Scientist: The target is phosphopantetheine adenylyltransferase from Mycoplasmatota: MKTAVYAGSFDPITLGHLDIMLRAAKLFDTLYILVTNNIDKKTTFSVDERVQMIEKVTAQVPNIYVKSTNDLVVRFAEQHKVDTLIRGLRNVKDFEAEIALYHFNRNINQNIETIILFPSTIHTYVSSSAIKELVHFDSDISKYVPEVLIKDIVKGIKSKQLK

The starting minibinder is: LKFLEKLLKRFERMVKLYEEDDDDEEDKKAAKFWKKMAKKAKKLIKKAKKNGGDEKDAEDHLYSMQYSLEQFLFDR

Folding the sequences together gives this model.
Amino acid sequence: MKTAVYAGSFDPITLGHLDIMLRAAKLFDTLYILVTNNIDKKTTFSVDERVQMIEKVTAQVPNIYVKSTNDLVVRFAEQHKVDTLIRGLRNVKDFEAEIALYHFNRNINQNIETIILFPSTIHTYVSSSAIKELVHFDSDISKYVPEVLIKDIVKGIKSKQLK
Amino acid sequence: LKFLEKLLKRFERMVKLYEEDDDDEEDKKAAKFWKKMAKKAKKLIKKAKKNGGDEKDAEDHLYSMQYSLEQFLFDR
């Protein structure tokens, strides 16, 4: 009945991302997690690796479905009858950018809503890029990523650094 | 046309926002991104006024701008 999508690069997924996924899943009958595949961008983890990591940590949530796209999120939303786009907002400066994206999406389909979820204070300051930096300096990332993924994340990031 | 003009005004505000409050590298990158978006919008507005709104060309440019904006936000 009510279906949402939460899109992102998730390269890799963080506890901040997972927090939003779990909270959004409680608000909607179905939640798609949509991993973006930008062919013009070099990512640390492949689309398949990112999808698998997210599936592993959301497996206990029966209404979450992980998908990928190389198209606009609003196009995915039309194809899958999604009512709502979920966005996280960490930074007030990004609010104007989110408004711009909302207007782009509305220009394509005015029936699709955007809902912003604010991060919890615990997860406010950790980005995927920050995690990559911590691994580069051999720092502990256990506070910022799901525990079950730590070994895979560290191994994947370090394998890219050895090249 | 009205849509593009509203977008341009917003992009120009975003440039100022990130330039005036920038003491980190991500804000500097954001300012560069918004300058590029504003330039694209200005170019598209100019084309629309001359060509009477060639919709196929405009749609491709709008798609590209929207995709870039999505990717910018996904990296934040």
């Amino acid at each position: 009945m009510k279906t949402a999508v939460y899109a992102g690069s998730f390269d890799p997924i963080t506890l901040g991302h997972l927090d939003i996924m779990l909270r959004a899943a409680k608000l909607f009958d179905t939640l798609y997690i949509l991993v973006t595949n930008n062919i013009d961008k070099k990512t640390t983890f492949s689309v398949d690796e990112r999808v698998q990591m997210i599936e592993k940590v959301t497996a206990q949530v029966p209404n979450i479905y992980v998908k990928s796209t190389n198209d606009l999120v609003v196009r995915f939303a039309e194809q899958h009858k999604v009512d709502t786009l979920i966005r996280g907002l960490r930074n007030v400066k990004d609010f104007e950018a989110e408004i711009a994206l909302y207007h782009f999406n509305r220009n394509i389909n005015q029936n699709i809503e955007t809902i912003i979820l604010f991060p919890s204070t615990i997860h406010t300051y950790v980005s995927s890029s920050a995690i990559k930096e911590l691994v580069h300096f051999d720092s502990d990332i256990s506070k910022y990523v799901p525990e079950v993924l730590i070994k895979d994340i560290v191994k994947g990031i370090k394998s890219k650094q050895l090249k | 046309l009205k849509f593009l003009e509203k977008l341009l005004k917003r992009f120009e505000r975003m440039v100022k926002l990130y330039e005036e409050d920038d003491d980190d590298e991500e804000d500097k990158k954001a300012a560069k991104f918004w300058k590029k978006m504003a330039k694209k919008a200005k170019k598209l507005i100019k084309k629309a006024k001359k060509n009477g709104g060639d919709e196929k060309d405009a749609e491709d440019h709008l798609y590209s701008m929207q995709y870039s904006l999505e990717q910018f936000l996904f990296d934040r």

All structures and binding changes here are computed, and none is confirmed by measurement.

How does Y18E+R76F compare with the starting design, our first parent?

Colleague: It probably underperforms, so the parent stays. On binder helix 1, E18 trades hydrogen bonds to target K93 and D94 for a salt bridge with K93. At the binder's tail, F76 packs against target R90 but cannot keep arginine's salt bridge to D94. Losing both links to that acid may be the cost.

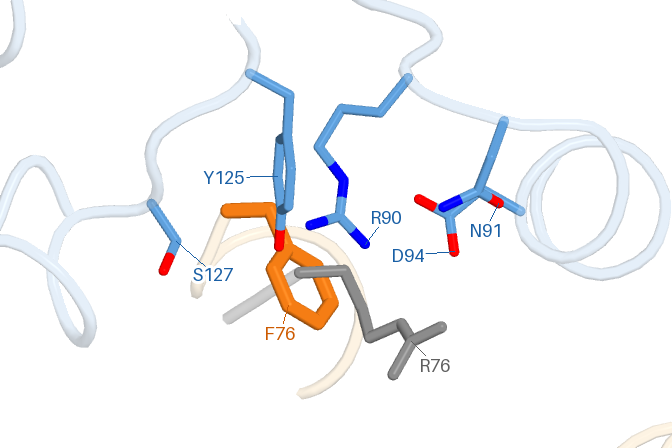
R76F near target R90 and D94, with the old side chain gray, the new one orange and target residues blue. These views use one predicted model apiece and draw its polar contacts as dashes; only those that persist from model to model count as bonds in the text.

Scientist: Should I expect D21Q+E70D to leave binding intact, or change it?

Colleague: Expect a change for the worse. Neutral Q21, in a binder loop, loses the salt bridge to target K93. On helix 3, the shorter D70 still hydrogen-bonds to the backbone of target V73 but no longer rests against L72, V73 and L101. Either loss could matter.

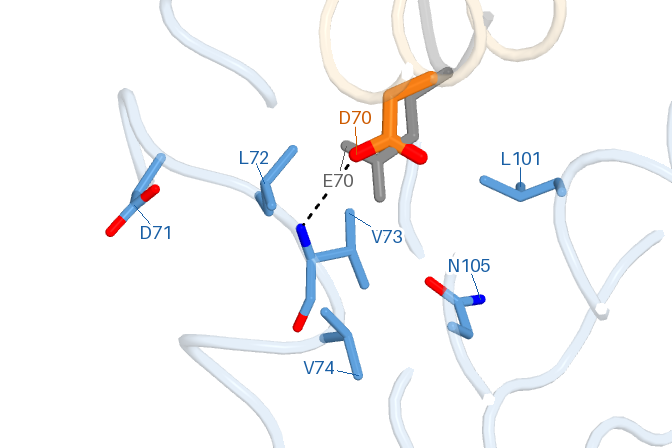
E70D beside target L72, V73 and L101.

Scientist: Does L7Q+M14L+D21N+Y63E make this a better binder?

Colleague: Yes, it is predicted to, and it becomes the parent. On helix 1, L14 touches target A97 as well as E96, while Q7 stays against target F104. On helix 3, E63 swaps a hydrogen bond to target D71 for a salt bridge with R75. These gains may outweigh N21 losing the bridge to target K93, though no edit is isolated.

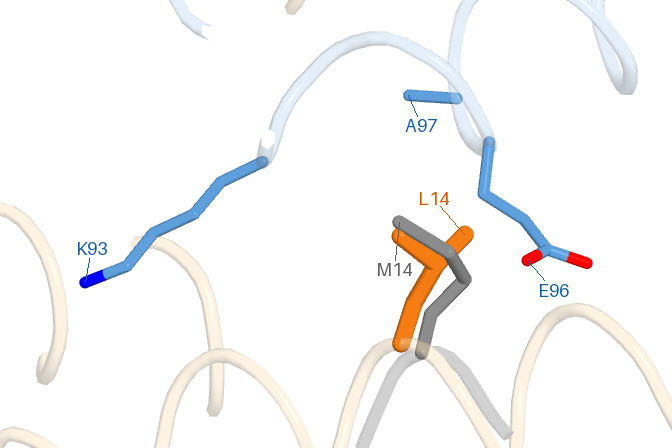
M14L beside target K93, E96 and A97.

Scientist: Which direction does binding move with Q66A+Q71N?

Colleague: Predicted binding stays flat, and the parent is kept. On helix 3, alanine gives up the hydrogen bond to target N105 but still touches L72 and F104. Binder N71 gains a hydrogen bond to target N38, so the two may offset each other.

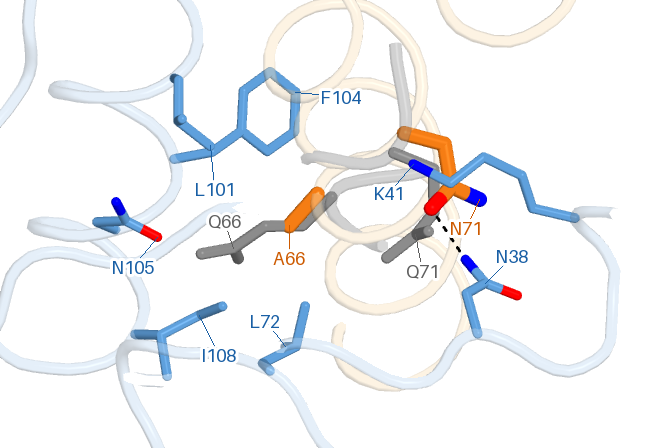
Q66A+Q71N with target N38, L72, F104 and N105.

Scientist: Does the F3Y+L14M+E63Y+Q66F variant bind less well than the parent?

Colleague: Yes, less well in the prediction. The reversions at 14 and 63 surrender contact with target A97 and R75, F66 loses the bond to target N105, and Y3 only grazes the target. Binder F11, M65 and L69 also leave target F104, suggesting a looser hydrophobic patch.

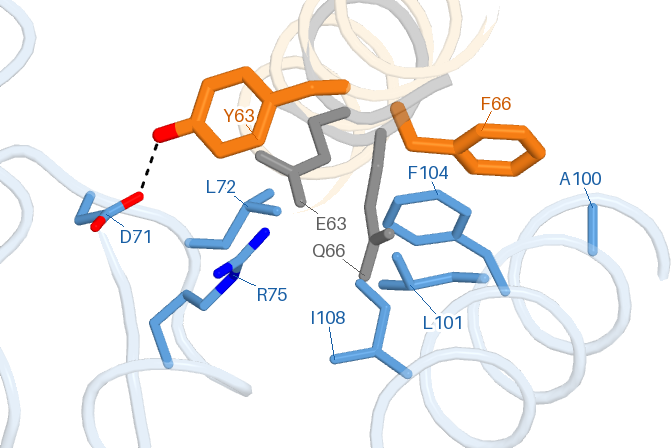
Q66F+E63Y near target D71, L72, R75 and F104.

Scientist: Evaluate L17Y+Y67W+L69W+D75R against the parent.

Colleague: It probably underperforms by a wide margin. No reliable bound arrangement emerges, so I can only infer from the parent. Binder L69 sits against target A100, L101 and F104, where tryptophan may not fit, and D75R replaces a salt-bridge partner of target K41 with a like charge.

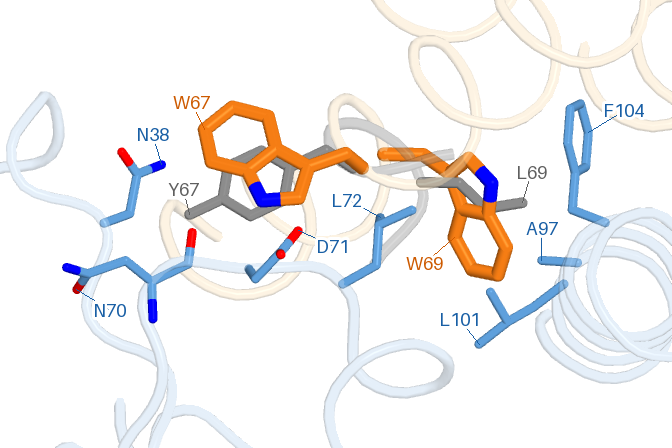
L69W+Y67W laid onto the parent's pose, near target N38, L72, L101 and F104.

Scientist: Would L14K+Q66H preserve binding, or change it?

Colleague: Change it, for the worse, by prediction. H66 keeps the hydrogen bond to target N105 and reaches I108. K14 bonds to the backbone of target K93 but leaves A97, while binder R10 and L17 lose some packing. A charge may suit position 14 poorly.

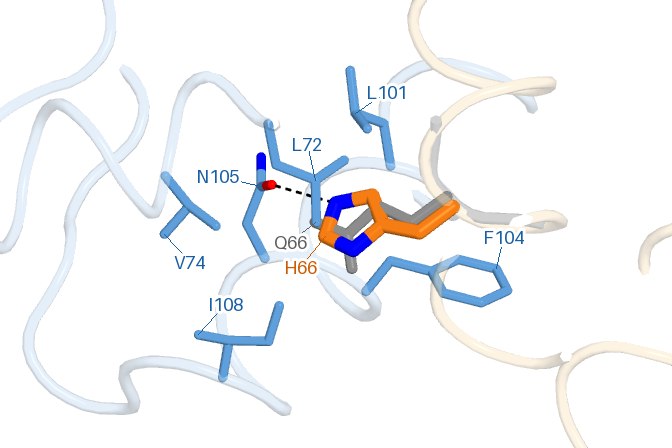
Q66H among target L72, F104, N105 and I108.

Scientist: Does L14M+Q66V improve the binder?

Colleague: No, it is predicted to be worse. M14 loses target A97, and V66 reaches target I108 but has no polar side chain for N105. Contacts also form elsewhere, so these losses are only a tentative explanation.

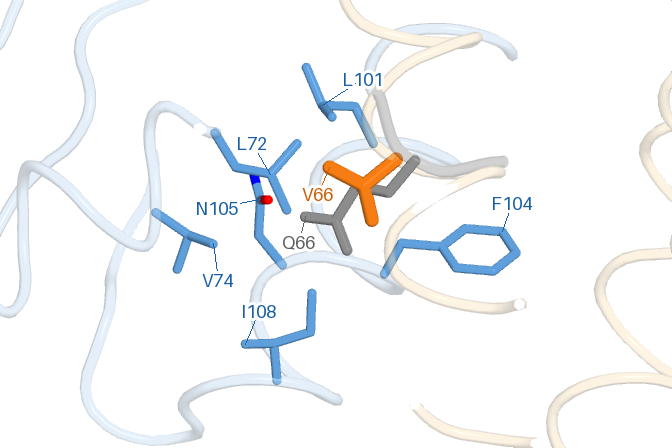
Q66V among target L72, F104, N105 and I108.

Scientist: Which way does binding go with L62D+F74L?

Colleague: Nowhere; it is modelled as about level, and the parent stays. On helix 3, L62 only brushes the target, so D62 has little to lose. L74 keeps phenylalanine's contacts with target A7, G8 and T36 while dropping V73 and R87, which suggests the ring is dispensable.

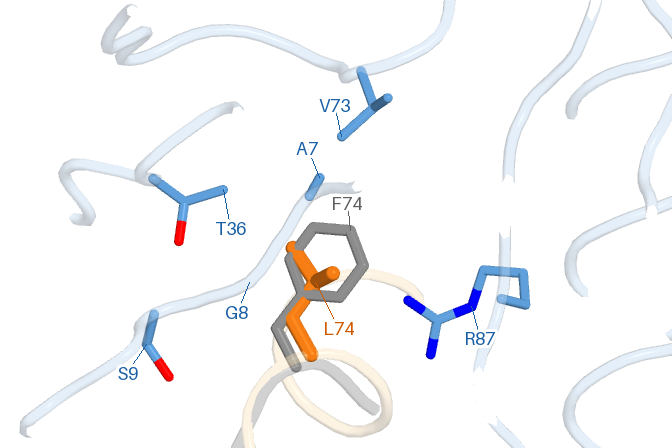
F74L beside target A7, G8, T36 and R87.

Scientist: Does L14R+L73W bind more weakly than the parent?

Colleague: Yes, far more weakly by prediction, with no trustworthy placement on the target. In the parent, binder L73 lies against target A97, E98 and L101, and binder L14 also meets A97. Larger side chains may crowd that closely packed helix.

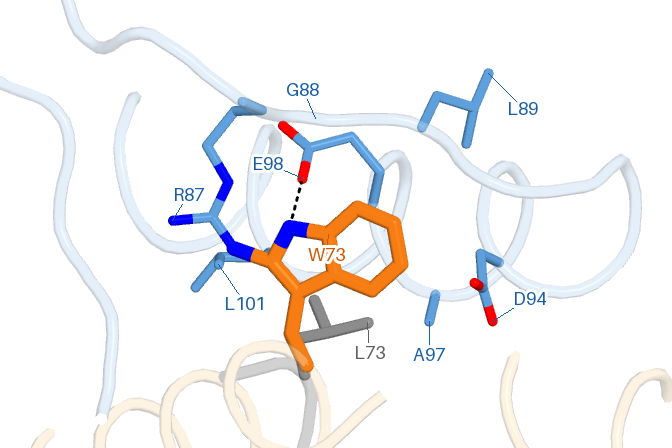
L73W near target A97, E98 and L101.

Scientist: How does F3Y+Q66F fare against the parent?

Colleague: It probably falls short. Y3, near the start of helix 1, loses target H103. F66 spreads across target L72, V74, L101, F104 and I108 but forfeits the hydrogen bond to N105. Broader hydrophobic contact is apparently not enough, though either edit could be responsible.

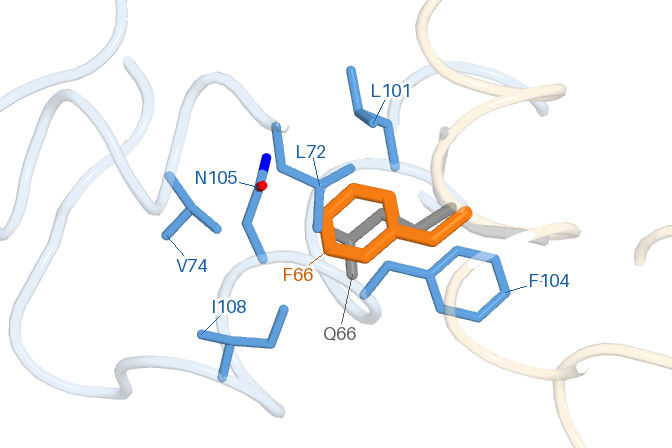
Q66F among target L72, L101, F104 and N105.

Scientist: Should I expect binding to hold steady with R10F+D75N, or shift?

Colleague: Expect a large shift for the worse, with no dependable complex. The edits remove salt bridges on both contacting helices, from binder R10 to target E96 and from binder D75 to target K41. Those charged residues may help orient the binder.

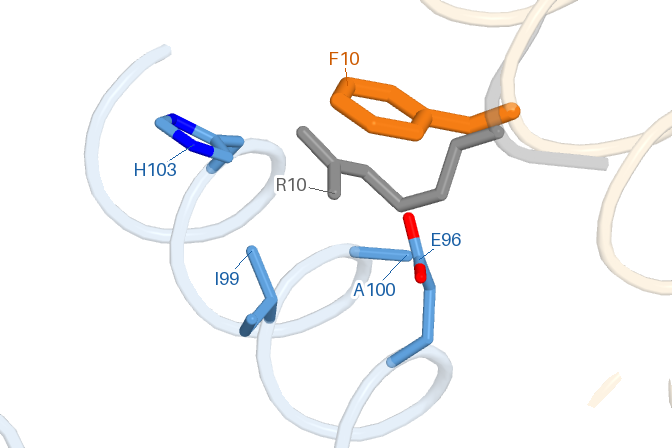
R10F laid onto the parent's pose, near target E96, I99, A100 and H103.

Scientist: Is Q7N+R10Y+E63Q+E70R a better binder?

Colleague: No, it is predicted to be far worse, and its position on the target is uncertain. Y10 and Q63 cannot form the parent's salt bridges to target E96 and R75. Arginine at 70 also seems ill suited to replace glutamate as a hydrogen-bond acceptor at the backbone of target V73.

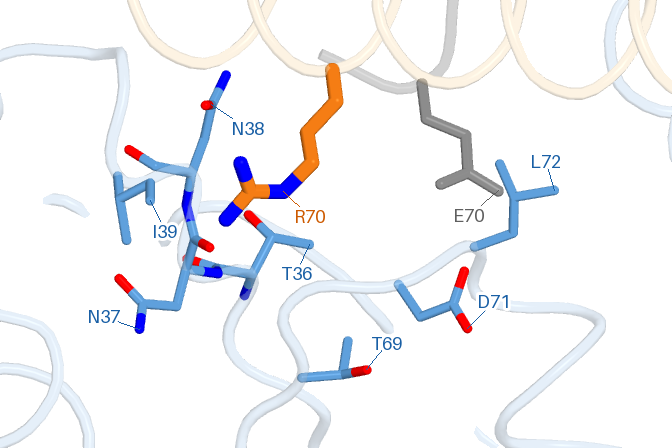
E70R laid onto the parent's pose, near target T36, N38, D71 and L72.

Scientist: Where does E63Q+L69W+E70M+L73W move binding?

Colleague: Sharply downward in the prediction, leaving no credible docked structure. The parent's L69, E70 and L73 all meet target L101. Two tryptophans may overfill that space, and methionine cannot replace glutamate's hydrogen bond to target V73.

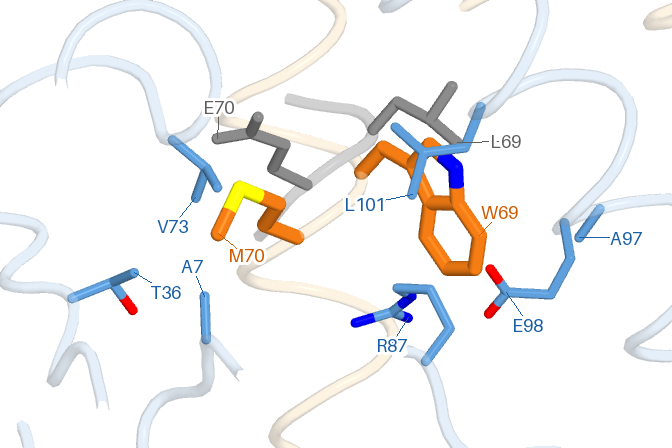
E70M+L69W near target V73, A97 and L101.

Scientist: Does the L14F+F74S variant bind less well?

Colleague: Yes, less well, as modelled. Small S74 loses the ring's packing and only skims target G8, S9 and R87. F14 retains target E96 and A97, but nearby binder R10 loses its salt bridge to E96. The two effects cannot be separated.

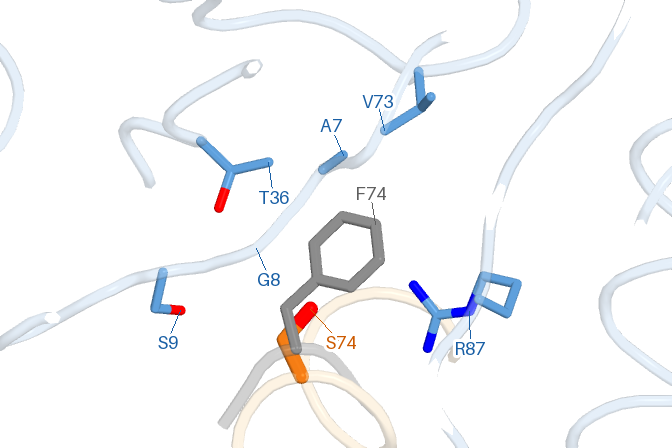
F74S near target G8, S9, T36 and R87.

Scientist: Evaluate how Q7Y+L14I affects the binder.

Colleague: It probably outperforms the parent, and both edits carry forward. Y7 still meets target F104, and I14 still meets target E96 and A97. Elsewhere, binder Q66 gains packing and a backbone hydrogen bond with target L101, while binder R10 loses its bridge to target E96. The new shapes may seat the helices better, but the contacts don't settle it.

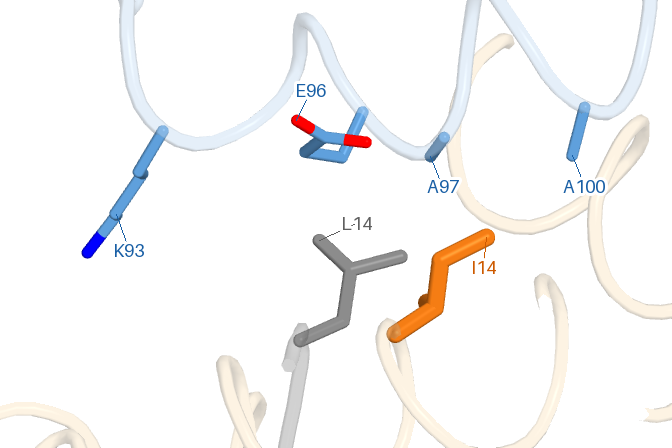
L14I beside target E96, A97 and A100.

Scientist: Will L17A+E63F+L69Q+F74M leave binding intact, or alter it?

Colleague: It is expected to alter it, much for the worse. A17 loses target E96, and F63 loses the salt bridge to target R75. Polar Q69 leaves target A97 and L101 for F104, and binder Q66 also lets go of L101. M74 adds backbone hydrogen bonding with target S9, seemingly too little to compensate.

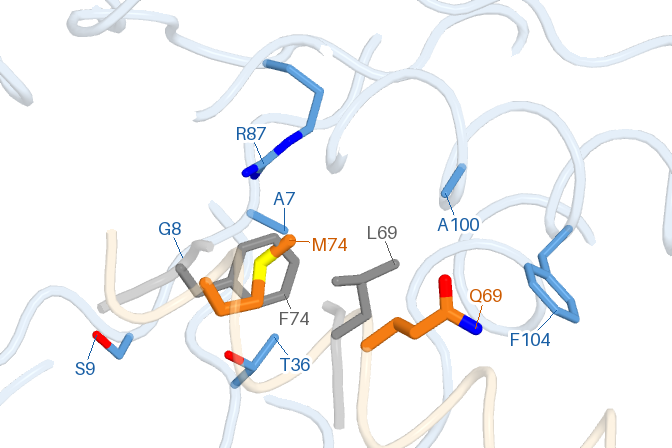
F74M+L69Q with target G8, S9, T36 and F104.

Scientist: Does L62I+F74N make a better binder?

Colleague: Yes, according to the prediction, and it is the new parent. I62 settles against target F104, which leucine only brushes. N74 gives up most of the ring's packing but hydrogen-bonds to target R87 and pairs backbone to backbone with S9. Polar bonding may substitute for bulk there, though neither edit earns the credit alone.

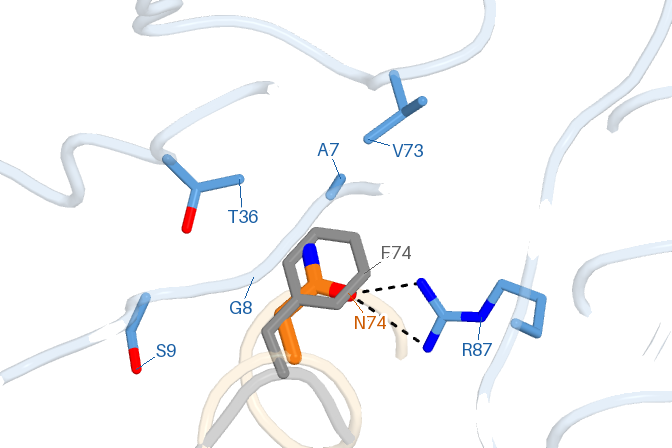
F74N beside target G8, S9 and R87.

Scientist: Which direction does binding take with Y7Q+R13Y+Q66A+E70Q?

Colleague: Downward, as computed. Y13 replaces a helix 1 salt bridge to target E96 with simple packing. A66 loses the hydrogen bonds to target L101 and N105, and Q70 keeps the bond to target V73 but leaves L101. Since Q66A is tolerated alongside Q71N, I would not blame it alone.

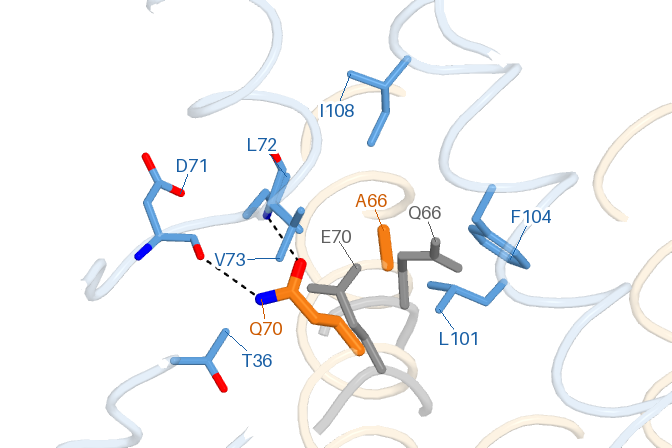
E70Q+Q66A near target D71, V73, L101 and F104.

Scientist: Which design is best overall?

Colleague: The current parent, which is predicted to bind far better than the start and differs from it by L7Y+M14I+D21N+L62I+Y63E+F74N: LKFLEKYLKRFERIVKLYEENDDDEEDKKAAKFWKKMAKKAKKLIKKAKKNGGDEKDAEDHIESMQYSLEQFLNDR

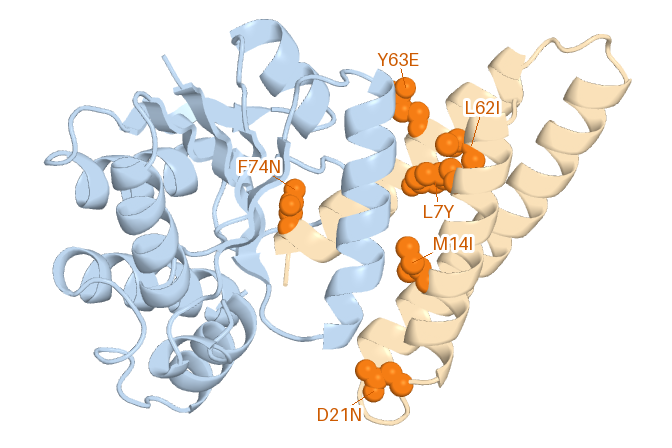
The final complex, with the target pale blue, the binder pale orange and side chains that differ from the start as orange spheres.

Scientist: What does this target want from a binder?

Colleague: The predictions favor closely fitted hydrophobic side chains along the target helix from E96 to F104, although grouped edits make each preference an inference. Binder F3, Y7 and I62 cover target F104, while binder I14, L69 and L73 gather around target A97. Position 14 does best with leucine or isoleucine.

Around that core, they favor matched polar partners: binder R13, E63, D75 and R76 pair with target E96, R75, K41 and D94, respectively. Binder Q66 bonds to target L101 and N105, and binder E70 to the backbone of target V73. Position 74 need not be aromatic, with asparagine reaching target S9 and R87.

They disfavor variants with tryptophan at binder 69 or 73, glutamine at 69, aromatic rings at 10 or 66, positive charge at 14, or replacements for E70 and D75.